Target, the UPF0102 protein BegalDRAFT_0566 from Gammaproteobacteria: MNLIPRLSKGRWAEELAQQYLIQRGLTPLTQNYRCKWGEIDLILRDGNILVFVEVRYRQHQQYGGGISSITAQKQQRIASTAQHYLQQQRFVQLPTCRFDAVILSHSATNTAPDILWLKDAFRLT

Starting design, a 77-residue minibinder: MSKKRERKYLKAFLLILMGLPIGDDEEGERIREKAFERFKEYLKNSTELNTDDPDEVKKIVKKKAKEIIKEVKKEEQ

Computed backbone of the complex, before any changes:
Amino acid sequence: MNLIPRLSKGRWAEELAQQYLIQRGLTPLTQNYRCKWGEIDLILRDGNILVFVEVRYRQHQQYGGGISSITAQKQQRIASTAQHYLQQQRFVQLPTCRFDAVILSHSATNTAPDILWLKDAFRLT
Amino acid sequence: MSKKRERKYLKAFLLILMGLPIGDDEEGERIREKAFERFKEYLKNSTELNTDDPDEVKKIVKKKAKEIIKEVKKEEQ
Repeated sequence: MNLIPRLSKGRWAEELAQQYLIQRGLTPLTQNYRCKWGEIDLILRDGNILVFVEVRYRQHQQYGGGISSITAQKQQRIASTAQHYLQQQRFVQLPTCRFDAVILSHSATNTAPDILWLKDAFRLT
Repeated sequence: MSKKRERKYLKAFLLILMGLPIGDDEEGERIREKAFERFKEYLKNSTELNTDDPDEVKKIVKKKAKEIIKEVKKEEQ
């Protein structure tokens, strides 16, 4: 059965973000990790650091007008999902973790496509 | 084709796809998703993608992307 999911997330966009990160030396581990608390778009390794990535695709508008942080609610869902991922893995030693964002943007006018990789975009509190 | 070469072509396609003047509504996202799936099928079946030259990869992928987008847009009408 070929179920087409609702299109708000854009699998093409998530794949682009993953390829961008791979070319910058990260090792892919998992895409679209889900549990009952939420979903993480990409999980990769940057050397010894386990990186959880949120991918956003935006029409290019006001990049310099302030990059809003990922909402506190979204951060909590990501944190809970990452914790579940860590529990399911059999790490000999818990890895250092980092939460990144990749923002893909394009203006329909004259701006070239833009990929912004924000390392350490938020921290769990 | 090697996985490394396949990734190079796929990345080139996705960059081109992001830059095309496709709408940002649900129809536009549907077009992008269909085009993405169709290009993946093309990569699996192709026996002609033998270059790693970045300029040649971009030319090949741009031509194919335009073809795919034209086809997908007709199907969405």

The site centres on a target helix bearing Arg11, Trp12, Glu15, Leu16, Gln19 and Gln23, beside strand residues Tyr57 and Leu104 and loop residue His106. Two binder helices meet around the target's Trp12. Every structure and binding outcome here is computed, not measured. Each step is compared with the template, the best design so far.

## Step 1: E26K

The E26K variant is predicted to bind far worse than the template. Glu26, in the binder's second helix, has no steady target contact, yet reversing its charge leaves no reliable pose. Repulsion from the target's nearby Arg6 is one possibility.

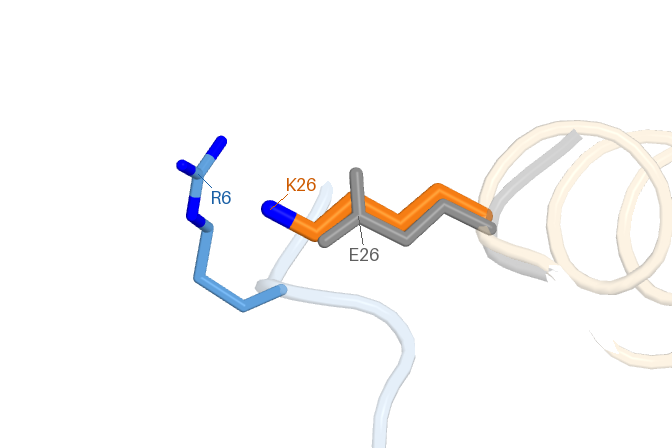
E26K overlaid on the template's pose near target Arg6, with the old side chain gray, the new one orange and target residues blue. These views use one predicted model apiece and draw its polar contacts as dashes; the description keeps to bonds found in a majority of the models.

## Step 2: K11L

Between the template and K11L, the predicted better binder is the variant, by far. First-helix Lys11 packs against target Gln19 and hydrogen-bonds to Gln23, but lies near the like-charged Arg24. Leucine packs against both glutamines and plausibly removes that repulsion. The binder's Leu10 also gains contact with Gln19, and its Met18 backbone gains a hydrogen bond to His106. K11L enters the template.

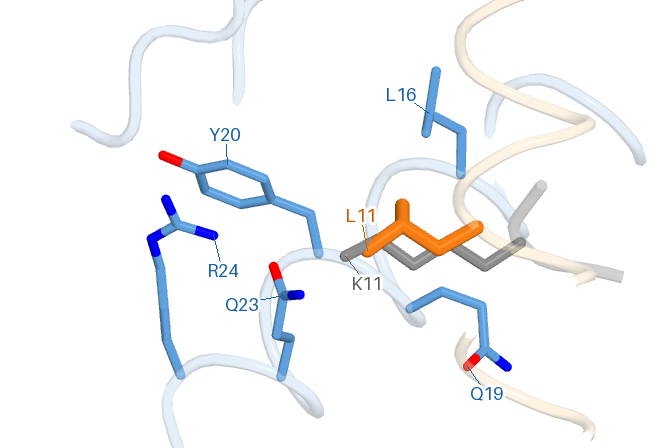
K11L with target Leu16, Gln19, Tyr20, Gln23 and Arg24.

## Step 3: L20Y

L20Y counts as a large downgrade in predicted binding. The binder's Leu20 sits in a loop without steady target contact, so contacts do not explain why tyrosine yields no dependable pose.

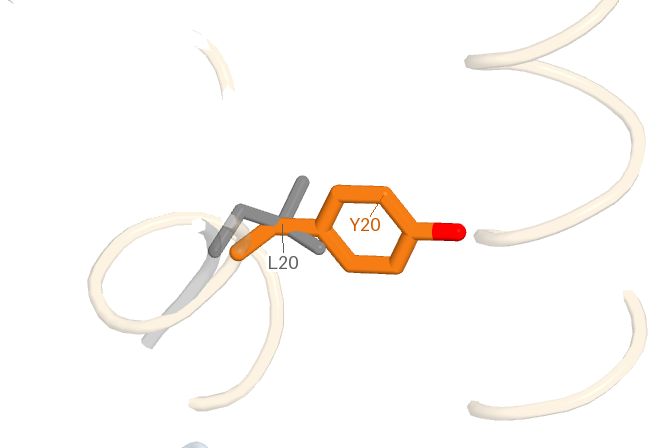
L20Y, with no target residue close enough to draw.

## Step 4: M18L

Should M18L be adopted, the target is expected to be held far more weakly. First-helix Met18 reaches target Trp12, Leu16, Tyr57, Leu104 and Pro113. With leucine, the model cannot place the binder confidently. The shorter, branched side chain may fit poorly in this template.

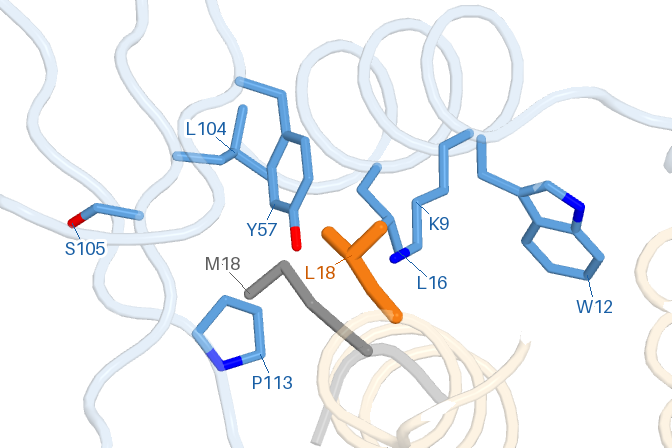
M18L among target Trp12, Leu16, Tyr57, Leu104 and Pro113.

## Step 5: R32K

With R32K, the modelled grip stays about the same. Second-helix Arg32 lies against target Trp12. Lysine, also long and positive, keeps that contact and adds a hydrogen bond to Tyr57 without evident benefit. The template retains arginine.

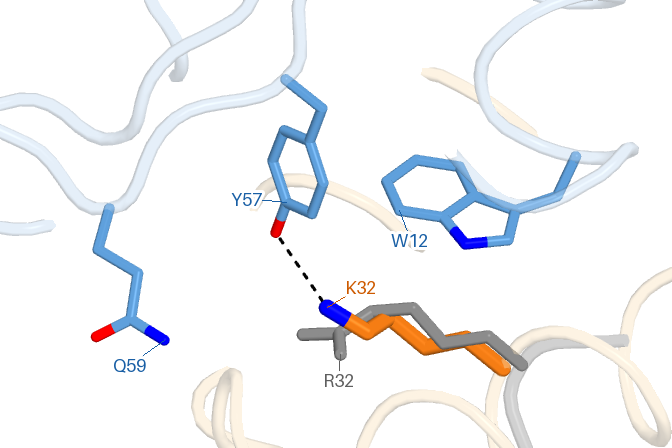
R32K with target Trp12, Tyr57 and Gln59.

## Step 6: E29R and R32M

Predicted affinity falls sharply with E29R and R32M. In the binder's second helix, Glu29 hydrogen-bonds to target Trp12 while Arg32 packs against it. The changes remove a hydrogen-bond acceptor and a neighbouring positive charge, and no trustworthy pose remains. Either could be responsible.

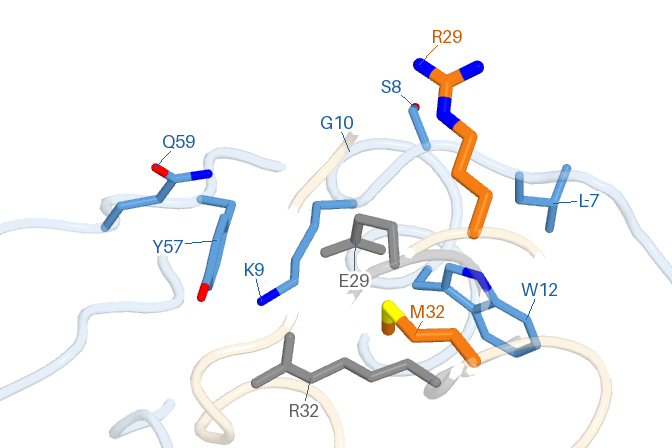
E29R and R32M near target Lys9, Trp12 and Tyr57.

## Step 7: L10Y and G19N

The variant with L10Y and G19N is computed to perform far worse than the template. In the binder's first helix, Leu10 rests on target Glu15 and Gln19, while Gly19 only grazes His106 and Thr111. Both replacements add bulk, and crowding at either might explain the uncertain docking.

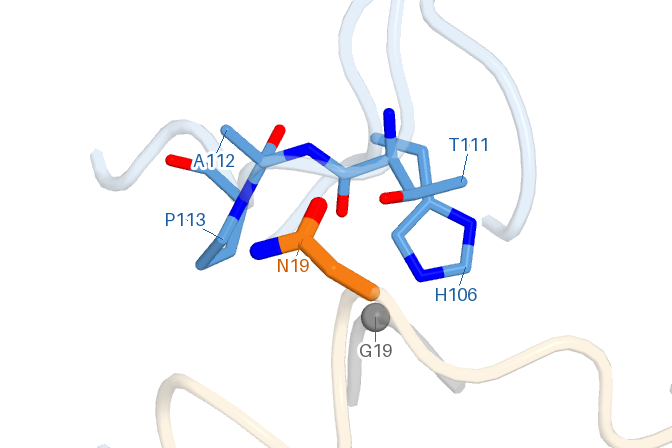
G19N overlaid on the template's pose near target His106 and Thr111.

## Step 8: D24S and R32S

Set against the variant with D24S and R32S, the template is much the better predicted binder. The binder's loop residue Asp24 touches target Gln59, and its Arg32 covers Trp12. Small, neutral serines probably offer less surface to both. No convincing pose emerges, and the two effects cannot be separated.

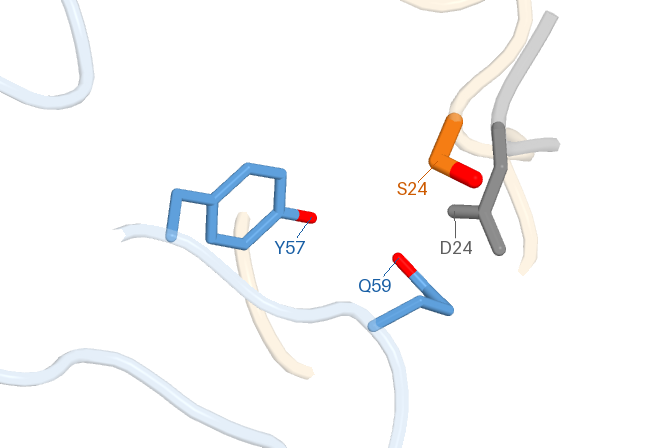
D24S overlaid on the template's pose near target Tyr57 and Gln59.

## Step 9: L14F and E33D

L14F with E33D amounts to a large setback for predicted binding. First-helix Leu14 nestles among target Trp12, Glu15 and Leu16. Second-helix Glu33 packs along Gly10, Arg11 and Trp12, engaging Arg11 through a salt bridge and a backbone hydrogen bond. Phenylalanine may be too large, or aspartate too short to reach; the pose becomes unreliable.

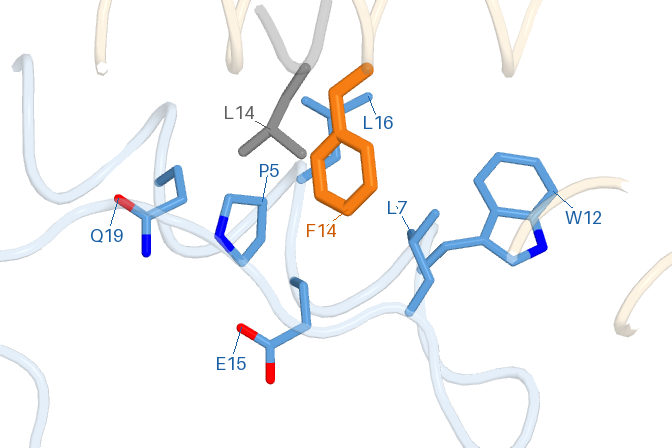
L14F near target Trp12, Glu15, Leu16 and Gln19.

## Step 10: L14I

Adopting L14I is expected to weaken the hold greatly. Isoleucine matches leucine in size and hydrophobicity but branches closer to the backbone, and it gives no secure pose. This suggests that the niche at target Trp12, Glu15 and Leu16 selects for shape.

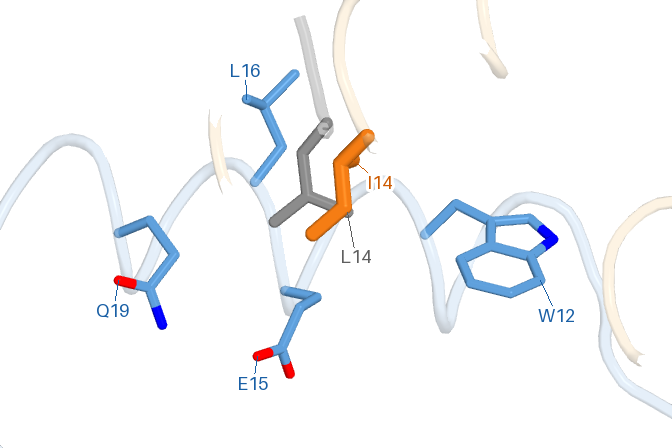
L14I with target Trp12, Glu15, Leu16 and Gln19.

## Step 11: L14F

With L14F alone, the binder is modelled to grip far worse. No reliable pose replaces leucine's fit against target Trp12, Glu15 and Leu16, perhaps because the rigid ring cannot follow the same contour. L14F thus suffices for a loss like that of step 9, leaving the effect of E33D unknown.

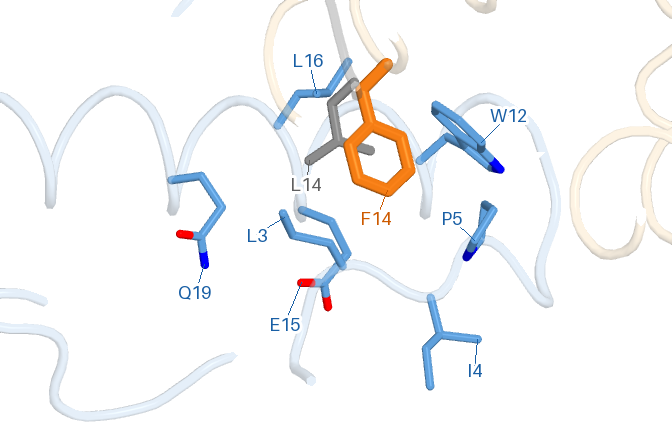
L14F with target Pro5, Trp12, Glu15 and Leu16.

## Step 12: L14F and L17H

Computed affinity drops steeply with L14F and L17H. The binder's Leu17, one helical turn beyond Leu14, also leans on target Trp12. The more polar histidine does not restore confident docking, but its own cost is hidden by that of L14F.

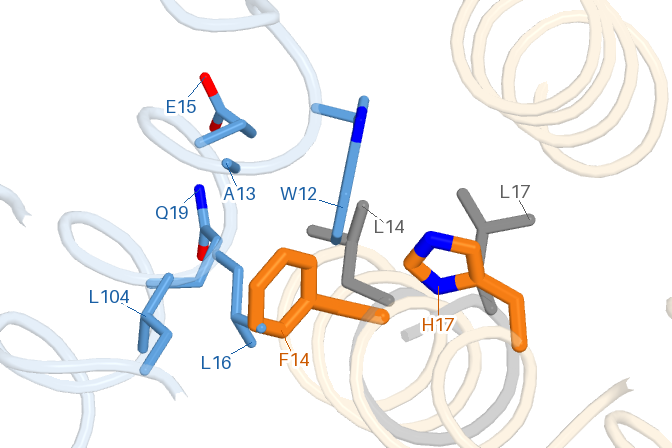
L14F and L17H overlaid on the template's pose near target Trp12, Glu15, Leu16 and Leu104.

## Step 13: L15Y

The L15Y variant falls far below the template in predicted binding. First-helix Leu15 makes a hydrophobic contact with target Leu16. Tyrosine leaves the binder's placement uncertain, possibly because its ring and hydroxyl suit this nonpolar contact poorly.

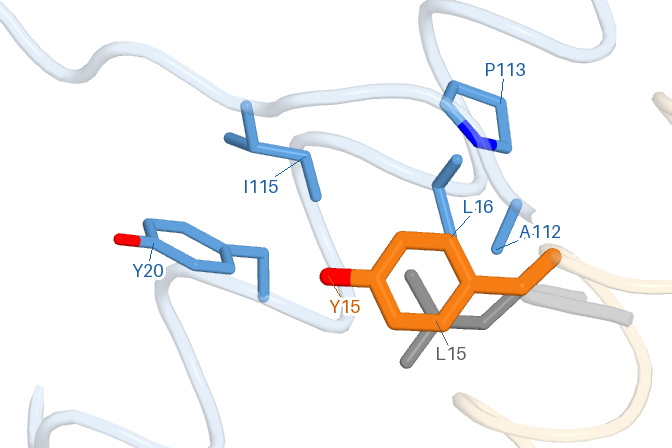
L15Y near target Leu16, Tyr20, Pro113 and Ile115.

## Step 14: M18L and G19S

Between the template and the variant with M18L and G19S, the variant is the better predicted binder. The binder's Leu18 keeps methionine's contacts with target Trp12 and Leu16 and the backbone hydrogen bond to His106. It trades Tyr57, Leu104 and Pro113 for Ser105, Asp114 and Ile115. Meanwhile, binder Glu33 stops packing on Trp12, and binder Glu37 loses a salt bridge to Arg11.

The binder's Ser19 has no steady target contact, yet M18L fared badly without it. Serine may adjust the end of the helix so that leucine fits, though G19S is not tested alone. Both changes enter the template.

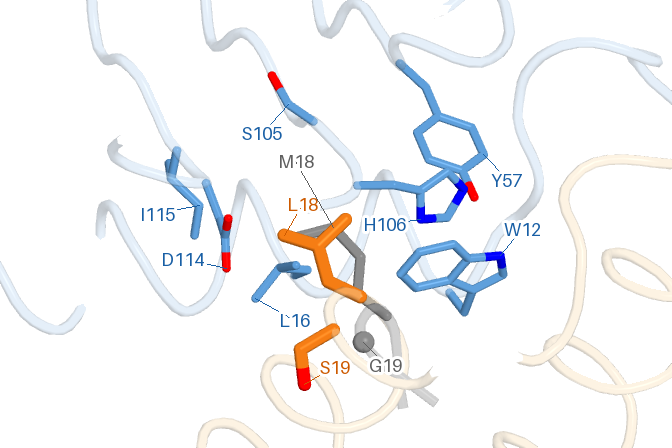
M18L and G19S with target Trp12, Leu16, Ser105, His106, Asp114 and Ile115.

## Step 15: R7Q and F36D

R7Q with F36D is a major downgrade in modelled binding. First-helix Arg7 touches target Gln19, and second-helix Phe36 spans Arg11, Trp12 and Glu15. No dependable pose survives. Exchanging an aromatic ring for a negative charge beside Glu15 is a plausible cause, but R7Q may contribute.

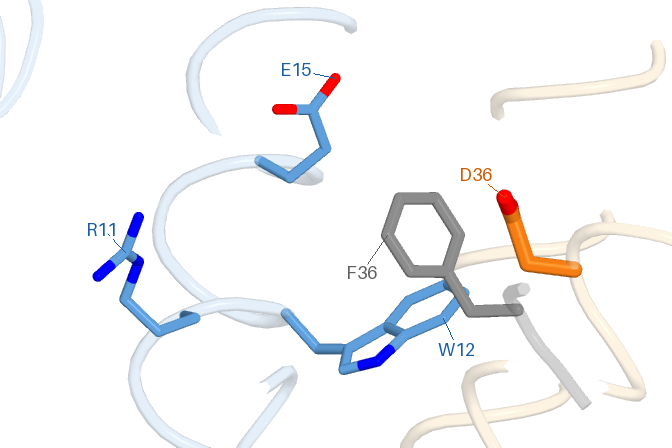
F36D with target Arg11, Trp12 and Glu15.

## Step 16: L11R

Should L11R be adopted, the predicted hold becomes far weaker. Arginine keeps leucine's contact with target Gln23 but loses Gln19. The binder's Leu10 also leaves Gln19, and its Glu33 loses a hydrogen bond to the Trp12 backbone. Like the original lysine, arginine brings positive charge near target Arg24, which may explain why both trail leucine.

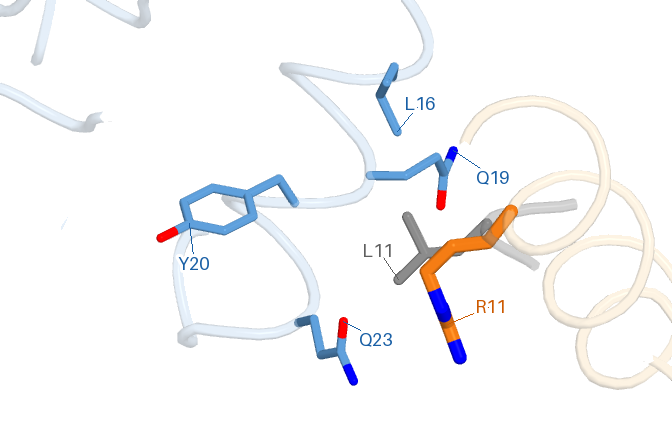
L11R with target Leu16, Gln19, Tyr20 and Gln23.

## Step 17: R32K

With R32K in the updated template, the predicted grip is essentially unchanged. Lysine again keeps arginine's packing on target Trp12 and adds a hydrogen bond to Tyr57, while binder Glu33 regains its packing on Trp12. Extra contacts need not improve a prediction, and Arg32 stays.

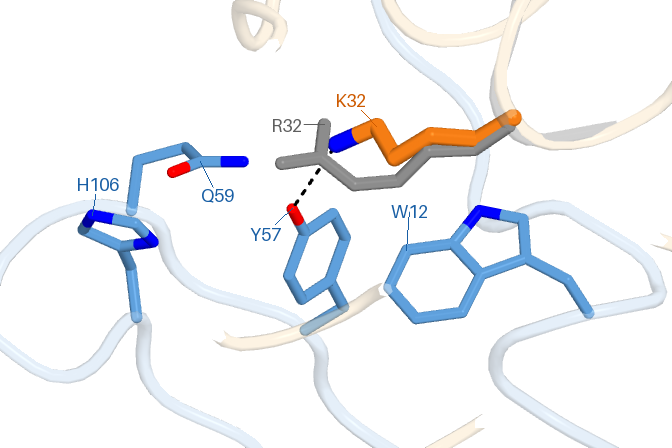
R32K with target Trp12, Tyr57, Gln59 and His106.

## What the target wants

The best design carries K11L, M18L and G19S. Its interface is confidently modelled, and it is predicted to bind far better than the starting design.

Final sequence: MSKKRERKYLLAFLLILLSLPIGDDEEGERIREKAFERFKEYLKNSTELNTDDPDEVKKIVKKKAKEIIKEVKKEEQ

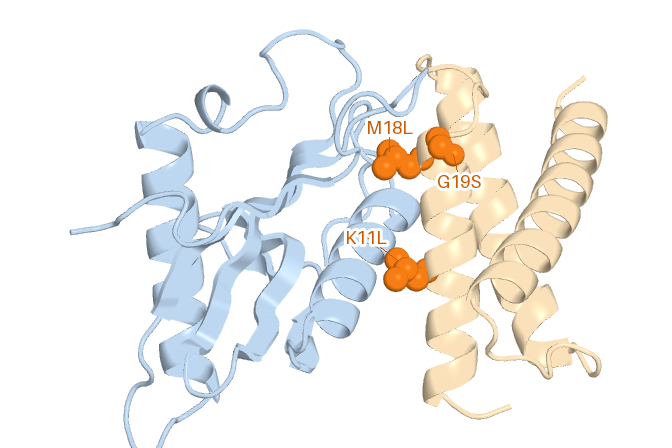
The final complex, with the target pale blue, the binder pale orange and side chains differing from the start as orange spheres.

The predictions favor a leucine-rich first helix on the binder: Leu10 and Leu11 against target Gln19, Leu11 also against Gln23, and Leu14, Leu15, Leu17 and Leu18 around Trp12 and Leu16. Leu18 is favored with Ser19 beside it, and its backbone hydrogen-bonds to target His106.

On the binder's second helix, the best model has Glu29 hydrogen-bonding to target Trp12, Glu33 bonding to the backbone of Arg11 and Trp12, and aromatic Phe36 covering both. Position 32 accepts either arginine or lysine. Apart from that, evidence for these residues comes only from paired changes.

The predictions argue against positive charge at binder positions 11 and 26, isoleucine or phenylalanine at 14, tyrosine at 15 or 20, and Leu18 next to Gly19.